# Fitting a nanobody to a Roadblock/LAMTOR2 domain

A tyrosine stands out on one helical face of the Roadblock/LAMTOR2 domain-containing protein from Actinomycetota. With an isoleucine and a leucine, it forms a small hydrophobic patch amid acidic side chains. Our binder for this site is a 124-residue nanobody. All structures and binding effects here are computed, and none has been tested by experiment.

Target sequence: MYESAEKAFKEMLDISTDIDKAILYAGETVVTSNFPESLNAAMIAKGQQLAAMGDARAADMKSAPLTQLVVDAGCAGMVFFAREPKADGLAVLATGKKDSRIGLVFYDMKTCMRDAQEVEEEAEAEA

Starting nanobody: QVQLQESGGGLEQAGDSLRLSCAASGLTDKRDAIGWFRQAPGKEREFVAYIRIVSGRTYYTNSVKGRFTISRDNAKNTVYLQMNSLKPEDTAVYYCARSPNFENLRNEEEYDYWGQGTQVTVSS

Co-folded model of the target and the binder:
């Protein structure tokens, strides 16, 4: 389970070159991260705060809960948040460059979360 | 522009092995994937296996798991399908194809460039 998620996370970082730091978490549990370990709890808390703000705005618009959010801080770069709509609190919070390709970053984060949930055995895939 | 050409097909006996090659040029996207499909006479084309070019992550249809292995040599821009323990049911024209993304890679509609195909025949 975590081994598959760590592999997916590493692939995301290799492919999505706009991402600097990211954390994959489930609820309040760190699955894997390239933030300094001392920051992981704070990053999860920030991701949960972003989700709650987005959910409130989505509810105001009679829409489904938030799945993706980007904070564009200009020269300081960007913060990306995405969560798996069907997974129990599975989400990614990431930081990226000021000129990040937003659509591609979200695509890569979504791919990471999907691959992290893959229950099919690697032995069958690698055979 | 993406170009794909299969090779390595032939006549084999059941239980033998055969390696197909897919020479692929123009793969410039980190999200490129190559899939192998096959079409037996009178049947619809079906998914066999795919590989994500950069990561090397693979997936196989159930009927070939444990017998077929897909791999790549990026230095030669070539994807291989190693087919071991061949069965008469593996007889088909084999196609390689490219997808520009990772969505629904078992679905042939996700592939935008196709090779011409190579015949594999497995006799009893």
């Amino acid at each position: 389970m975590y081994e598959s998620a760590e592999k997916a996370f590493k692939e995301m970082l290799d492919i999505s070159t706009d991402i600097d730091k990211a954390i994959l978490y489930a609820g309040e549990t760190v699955v894997t991260s390239n933030f300094p370990e001392s920051l992981n709890a704070a990053m999860i808390a920030k991701g949960q705060q972003l989700a709650a703000m987005g959910d409130a705005r989505a509810a105001d618009m009679k829409s489904a809960p938030l799945t993706q959010l980007v904070v564009d801080a200009g020269c300081a770069g960007m913060v990306f948040f995405a969560r798996e709509p069907k997974a129990d609190g599975l989400a990614v919070l990431a930081t990226g460059k000021k000129d990040s390709r937003i659509g591609l970053v979200f695509y890569d984060m979504k791919t990471c979360m999907r691959d992290a949930q893959e229950v099919e055995e690697e032995a069958e895939a690698e055979a | 522009q993406v170009q794909l050409q299969e090779s390595g097909g032939g006549l084999e006996q059941a239980g033998d092995s055969l390696r197909l090659s897919c020479a692929a040029s123009g793969l410039t996207d980190k999200r490129d994937a190559i899939g192998w499909f096959r079409q037996a006479p009178g049947k619809e084309r079906e998914f066999v296996a795919y590989i994500r070019i950069v990561s090397g992550r693979t997936y196989y249809t159930n009927s070939v798991k444990g017998r077929f292995t897909i791999s790549r040599d990026n230095a030669k821009n070539t994807v291989y399908l190693q087919m071991n323990s061949l069965k008469p049911e593996d007889t088909a024209v084999y196609y390689c194809a490219r997808s520009p993304n990772f969505e629904n890679l078992r679905n042939e509609e996700e592939y935008d460039y196709w090779g011409q195909g190579t015949q594999v025949t497995v006799s009893s």

Numbering runs sequentially along each chain, with no antibody scheme. In the binder's first recognition loop, CDR1, K30 rests on target I15, while R31 lies against target I15, L104 and Y107 and forms a salt bridge with D108. In CDR2, R52 pairs with target D115, R57 pairs with target D115 and E118, S55 touches target E11, and Y59 touches target E120. In CDR3, F102 meets target I15, Y107 and T111, and E103 leans on target Y107 and pairs with R114.

Each round edits the working design, meaning the best design so far, and is judged against it.

## Round 1: F102E

Introduce F102E and what you get is a decline in predicted binding. Binder F102 sets its ring against target I15 and T111 and makes a backbone hydrogen bond to Y107. With glutamate, the model finds no reliable placement for the nanobody. A plausible reading is that the edit removes hydrophobic contact while bringing negative charge to an acidic surface. F102 stays.

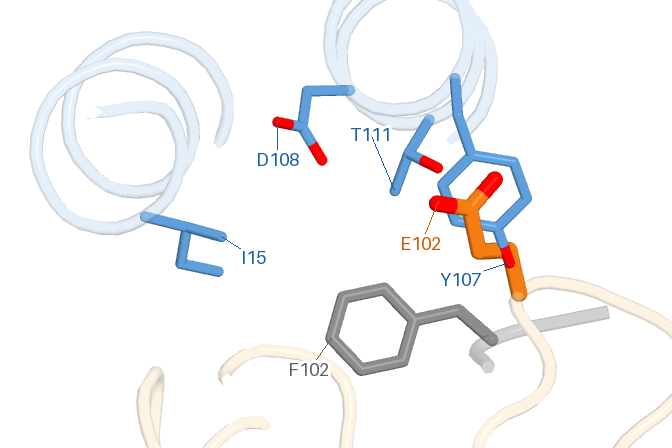
F102E overlaid on the earlier pose, with the old side chain gray, the new one orange, and target I15, Y107, D108 and T111 blue. The close-ups each come from a single predicted structure, whose polar contacts are dashed; only those that persist from model to model count as bonds in the text.

## Round 2: R31I+F102G

R31I+F102G, within the binding loops, is predicted to disfavor binding to the target. Isoleucine cannot reproduce the salt bridge from binder R31 to target D108, and glycine has no side chain to cover target I15 and T111. The variant has no trustworthy pose, and the cost cannot be divided between the edits. Neither is kept.

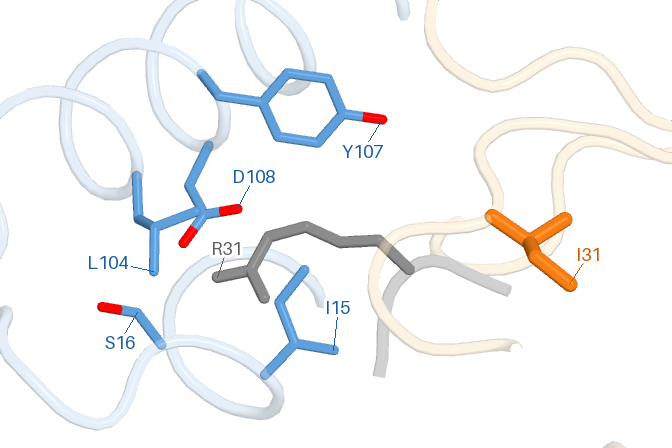
R31I beside target I15, S16, L104, Y107 and D108.

## Round 3: K30E+S55R

Per the model, K30E+S55R probably impairs recognition of the target. The first edit reverses a CDR1 charge next to target I15, and the second puts a long cation where a small CDR2 serine touches target E11. Arginine near glutamate looks attractive on paper, but the complex is too uncertain to show a salt bridge or to single out either edit. Both are dropped.

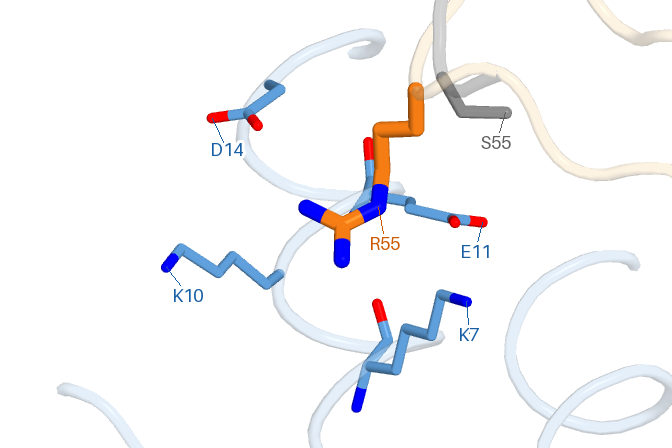
S55R overlaid on the earlier pose, with target K7, K10, E11 and D14.

## Round 4: Y59L+F102D

The predicted affinity of the Y59L+F102D variant, set against the working design, comes out behind. The binder gives up two rings, one against target E120 and one against target I15 and T111, and no dependable pose emerges. Aspartate may share the difficulty of glutamate at binder position 102, though Y59L could also contribute. The starting sequence remains the working design.

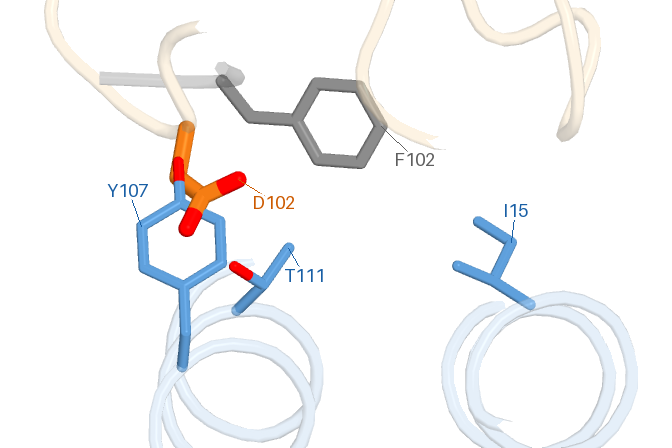
F102D overlaid on the earlier pose, with target I15, Y107 and T111.

## Round 5: F102Y

Now evaluate F102Y. This binder is predicted to bind more strongly than the working design. Tyrosine keeps the contacts with target I15 and T111 and the backbone hydrogen bond to Y107. It also nestles against target Y107 and D108 and hydrogen-bonds to the latter. The pose shifts, and binder E103 gains a hydrogen bond to target T111. A ring tipped with a hydroxyl seems to suit this border between hydrophobic and acidic surface. F102Y is carried forward.

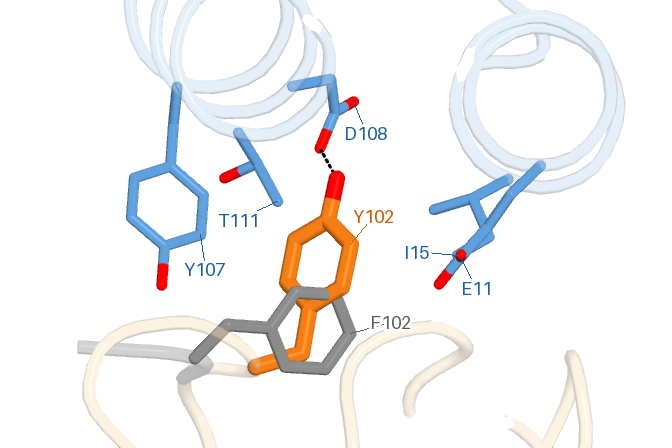
F102Y among target E11, I15, Y107, D108 and T111.

## Round 6: Y102I

Introduce Y102I and what you get is a steep decline in predicted binding. Binder Y102 spans target I15, Y107, D108 and T111, whereas the isoleucine variant cannot be placed with confidence. Hydrophobicity alone appears insufficient, perhaps because a short, branched chain lacks the reach and flat face of a ring. Y102 stays.

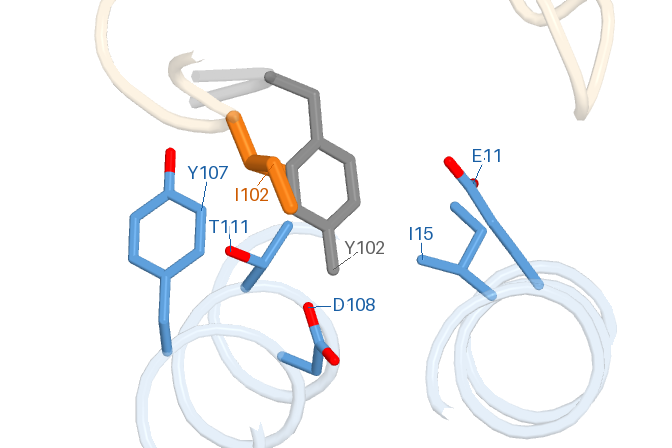
Y102I overlaid on the earlier pose, with target E11, I15, Y107, D108 and T111.

## Round 7: R31K

R31K, within CDR1, is predicted to strongly disfavor binding. In the working design, binder R31 lies along target I15 and L104 and pairs with D108. Lysine keeps the charge yet yields no settled pose. This suggests a need for arginine's longer reach or its flat guanidinium group, which can meet a carboxylate edge to edge. R31 is retained.

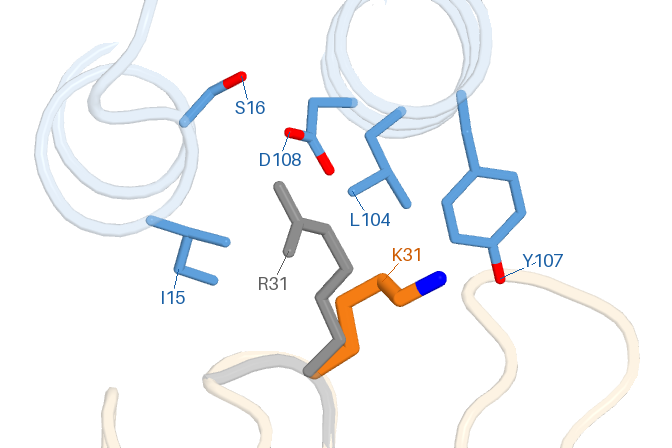
R31K overlaid on the earlier pose, with target I15, S16, L104, Y107 and D108.

## Round 8: R52E

Per the model, R52E probably impairs recognition of the target severely. At this stage binder R52, in CDR2, forms salt bridges with target E11 and D115. Glutamate would turn that attraction into repulsion, a likely reason why the variant has no convincing docked position. R52 stays.

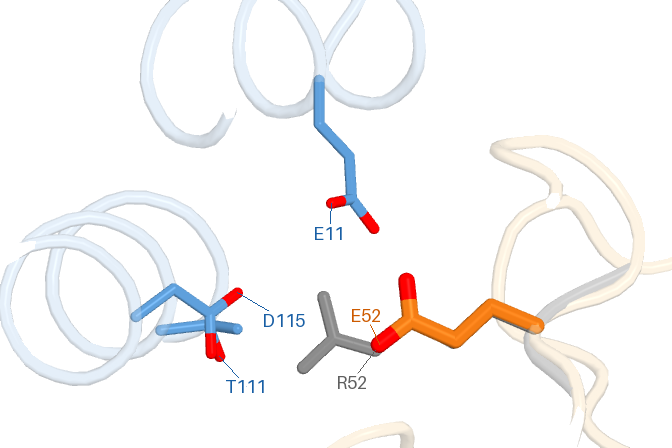
R52E overlaid on the earlier pose, with target E11, T111 and D115.

## Round 9: N101F

The predicted affinity of the N101F variant comes out ahead of the working design. Both side chains at this CDR3 position lie against target Y107, but phenylalanine presumably offers that ring a broader, less polar partner. Elsewhere, binder K30 gains contact with target T17 and binder V54 with target I15, so the benefit may be spread across the interface. N101F joins F102Y in the working design.

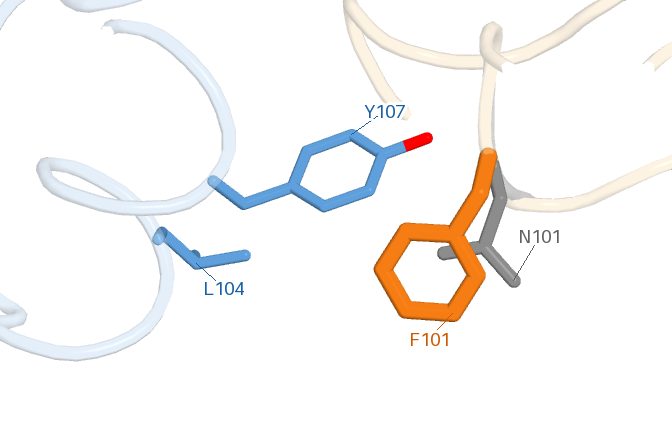
N101F beside target L104 and Y107.

## Round 10: R31Y+R106W

Next evaluate R31Y+R106W. This binder is expected to bind far more weakly than the working design, and its pose is unresolved. Tyrosine cannot replace the salt bridge from binder R31 to target D108, while binder R106 has no steady target contact to lose. Round 7 makes position 31 the likelier cause, but the bulky tryptophan is not tested alone. Neither edit is kept.

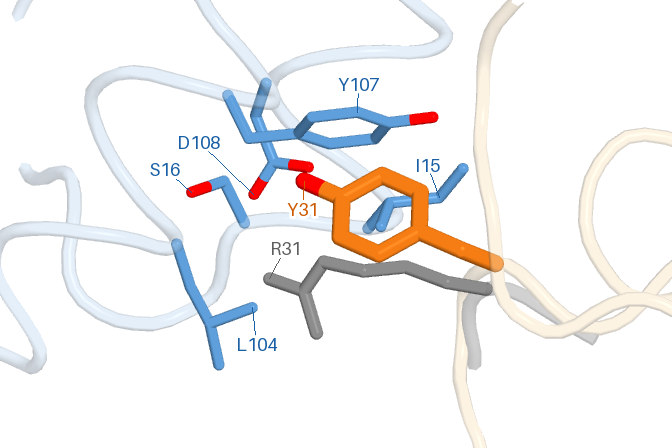
R31Y overlaid on the earlier pose, with target I15, S16, L104, Y107 and D108.

## Round 11: S99K+R106L

Introduce S99K+R106L and what you get is an improvement in predicted binding. Neither CDR3 position touches the target consistently, before or after, so direct contacts do not explain the result. The pose does shift: binder R31 regains contact with target Y107, and binder F101 reaches target L104. Meanwhile binder K30 leaves target T17, and target E11 loses its salt bridge to binder R52 and a hydrogen bond to binder S55. An indirect effect on loop shape is possible, and neither edit can be credited alone. Both are carried forward.

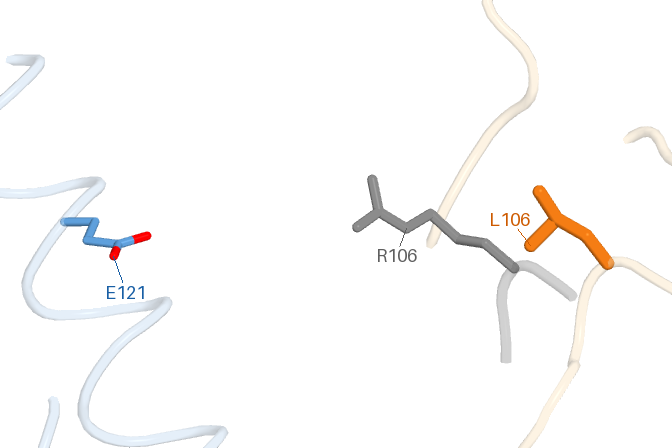
R106L shown with target E121.

## Round 12: S55Y

S55Y, within CDR2, is predicted to disfavor binding. Serine touches only target E11, whereas tyrosine spreads over E11, D14 and I15 and hydrogen-bonds to D14. However, neighboring binder V54 loses its contact with target I15. The ring may displace a better-fitting neighbor, a reminder that an added contact has to be weighed against what it disturbs. S55 stays.

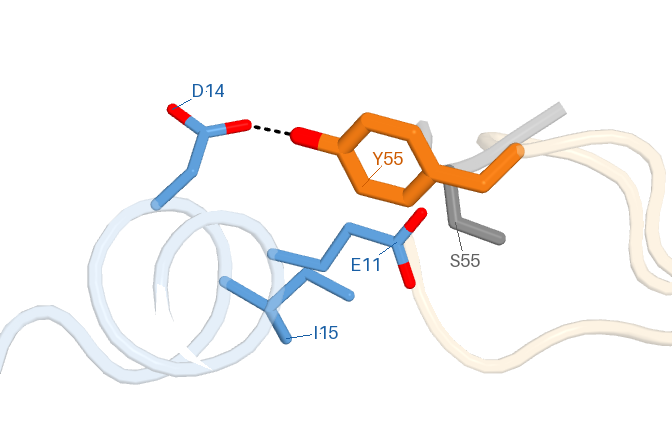
S55Y beside target E11, D14 and I15.

## Round 13: E103M

Per the model, E103M probably impairs recognition by a wide margin. Binder E103 now rests against target Y107 and hydrogen-bonds to it. Methionine, a poor hydrogen-bond partner, keeps no lasting target contact. The pose shifts and binder L106 meets target A125, apparently without making up the loss. Even on this acidic face, a glutamate seems useful when it has a specific partner. E103 is retained.

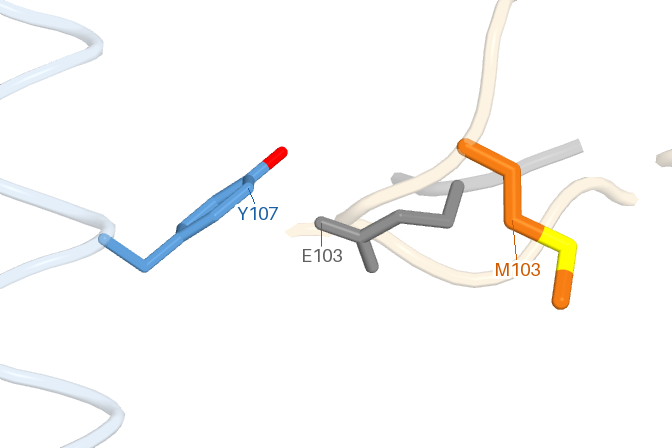
E103M shown with target Y107.

## Round 14: R31N+Y102F

The predicted affinity of the R31N+Y102F variant comes out far behind the working design, and no reliable complex emerges. Asparagine is short and neutral, a poor substitute for an arginine that spans target I15, L104 and Y107 and pairs with D108. Phenylalanine removes the hydroxyl from the ring against target Y107 and T111, undoing round 5. Both edits may contribute, and both are dropped.

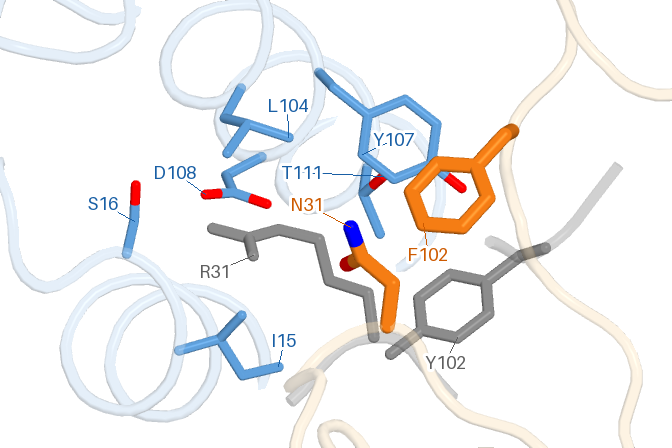
R31N+Y102F overlaid on the earlier pose, with target I15, S16, L104, Y107, D108 and T111.

## Round 15: K30G

Evaluate K30G. This binder is predicted to bind much more weakly than the working design. Binder K30 lies on target I15 and hydrogen-bonds to the backbone of D14, whereas glycine only grazes I15. Binder Y102 and E103 also lose their packing against target Y107, suggesting that this CDR1 lysine helps seat CDR3 as well. K30 stays.

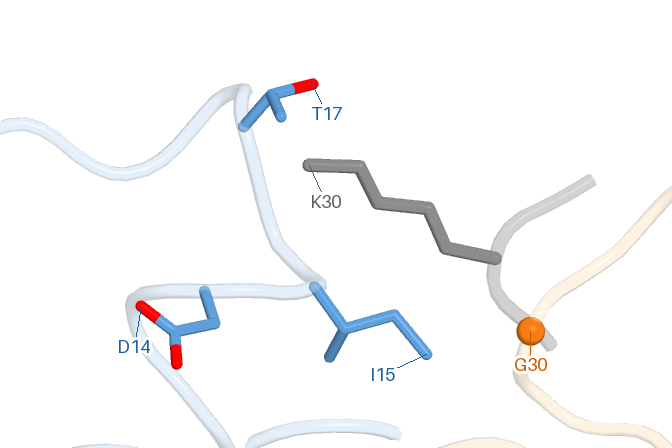
K30G beside target D14, I15 and T17.

## Round 16: Y102G

Introduce Y102G and what you get is a large decline in predicted binding. The ring against target Y107 and T111 disappears, and the nanobody's placement becomes uncertain. Glycine could in principle keep the backbone hydrogen bond to target Y107, but it offers no side-chain packing and may loosen the loop. Y102 is retained.

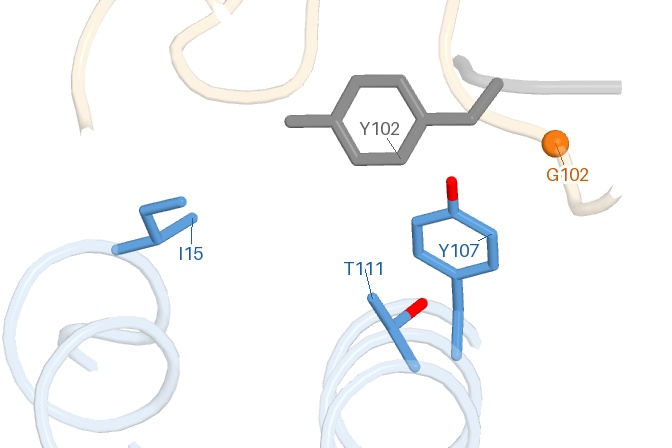
Y102G beside target I15, Y107 and T111.

## Round 17: S55Y+Y102S

S55Y+Y102S, within CDR2 and CDR3, is predicted to strongly disfavor binding, and it leaves no credible pose. Serine at binder position 102 has a hydroxyl but no ring to lay against target Y107 and T111. S55Y, beside target E11, is already unfavorable alone, so the two edits may compound each other. The working design is unchanged.

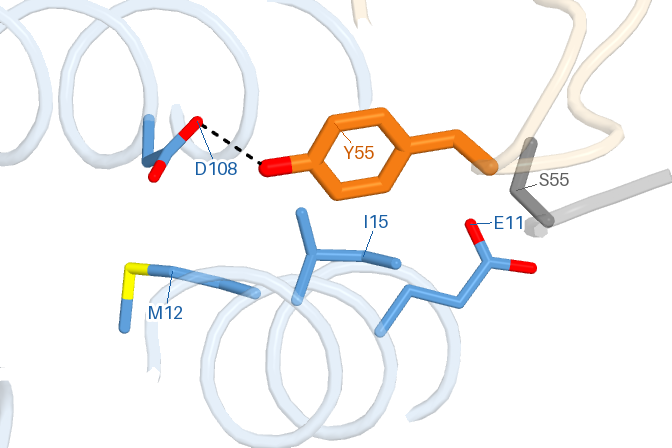
S55Y shown with target E11, M12, I15 and D108.

## The resulting design

The best design overall is S99K+N101F+F102Y+R106L, reached in round 11. It is predicted to bind far better than the starting nanobody, although its modeled interface is only moderately confident.

Final nanobody: QVQLQESGGGLEQAGDSLRLSCAASGLTDKRDAIGWFRQAPGKEREFVAYIRIVSGRTYYTNSVKGRFTISRDNAKNTVYLQMNSLKPEDTAVYYCARKPFYENLLNEEEYDYWGQGTQVTVSS

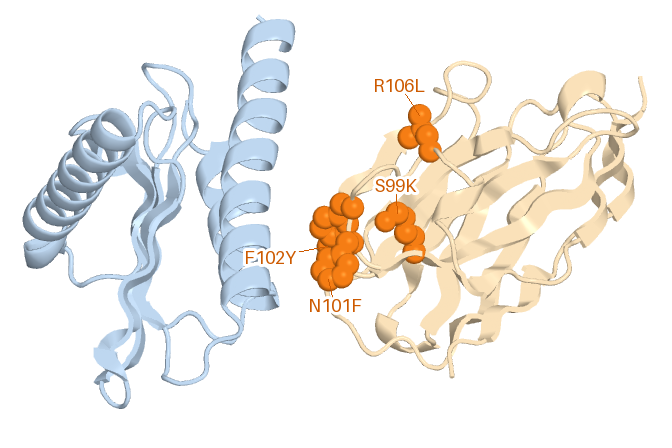
The whole final complex, with the target pale blue, the binder pale orange, and the side chains of S99K+N101F+F102Y+R106L as orange spheres.

## What this target wants from a binder

The predictions favor a CDR3 that gathers around target Y107. Binder position 101 does better with phenylalanine than asparagine, and 103 does better with a hydrogen-bonding glutamate than methionine. Position 102 favors an aromatic ring, preferably tyrosine, although its hydrogen bond to target D108 does not persist in the final model.

Around that center, the predictions favor long, positive side chains: binder K30 at target D14 and I15, binder R31 across the hydrophobic patch to target D108, and binder R52 at target D115. Binder R57 pairs with target E11 and D115, but no edit tests it. A small serine at binder position 55 appears to leave V54 room against target I15, and binder K99 and L106 are favored as a pair despite lacking steady target contacts.

By the same predictions, avoid acidic, tiny or branched aliphatic residues at binder position 102, glycine at 30, charge reversal at 52 and a bulky ring at 55. Keep arginine at 31, where even lysine is expected to weaken binding sharply.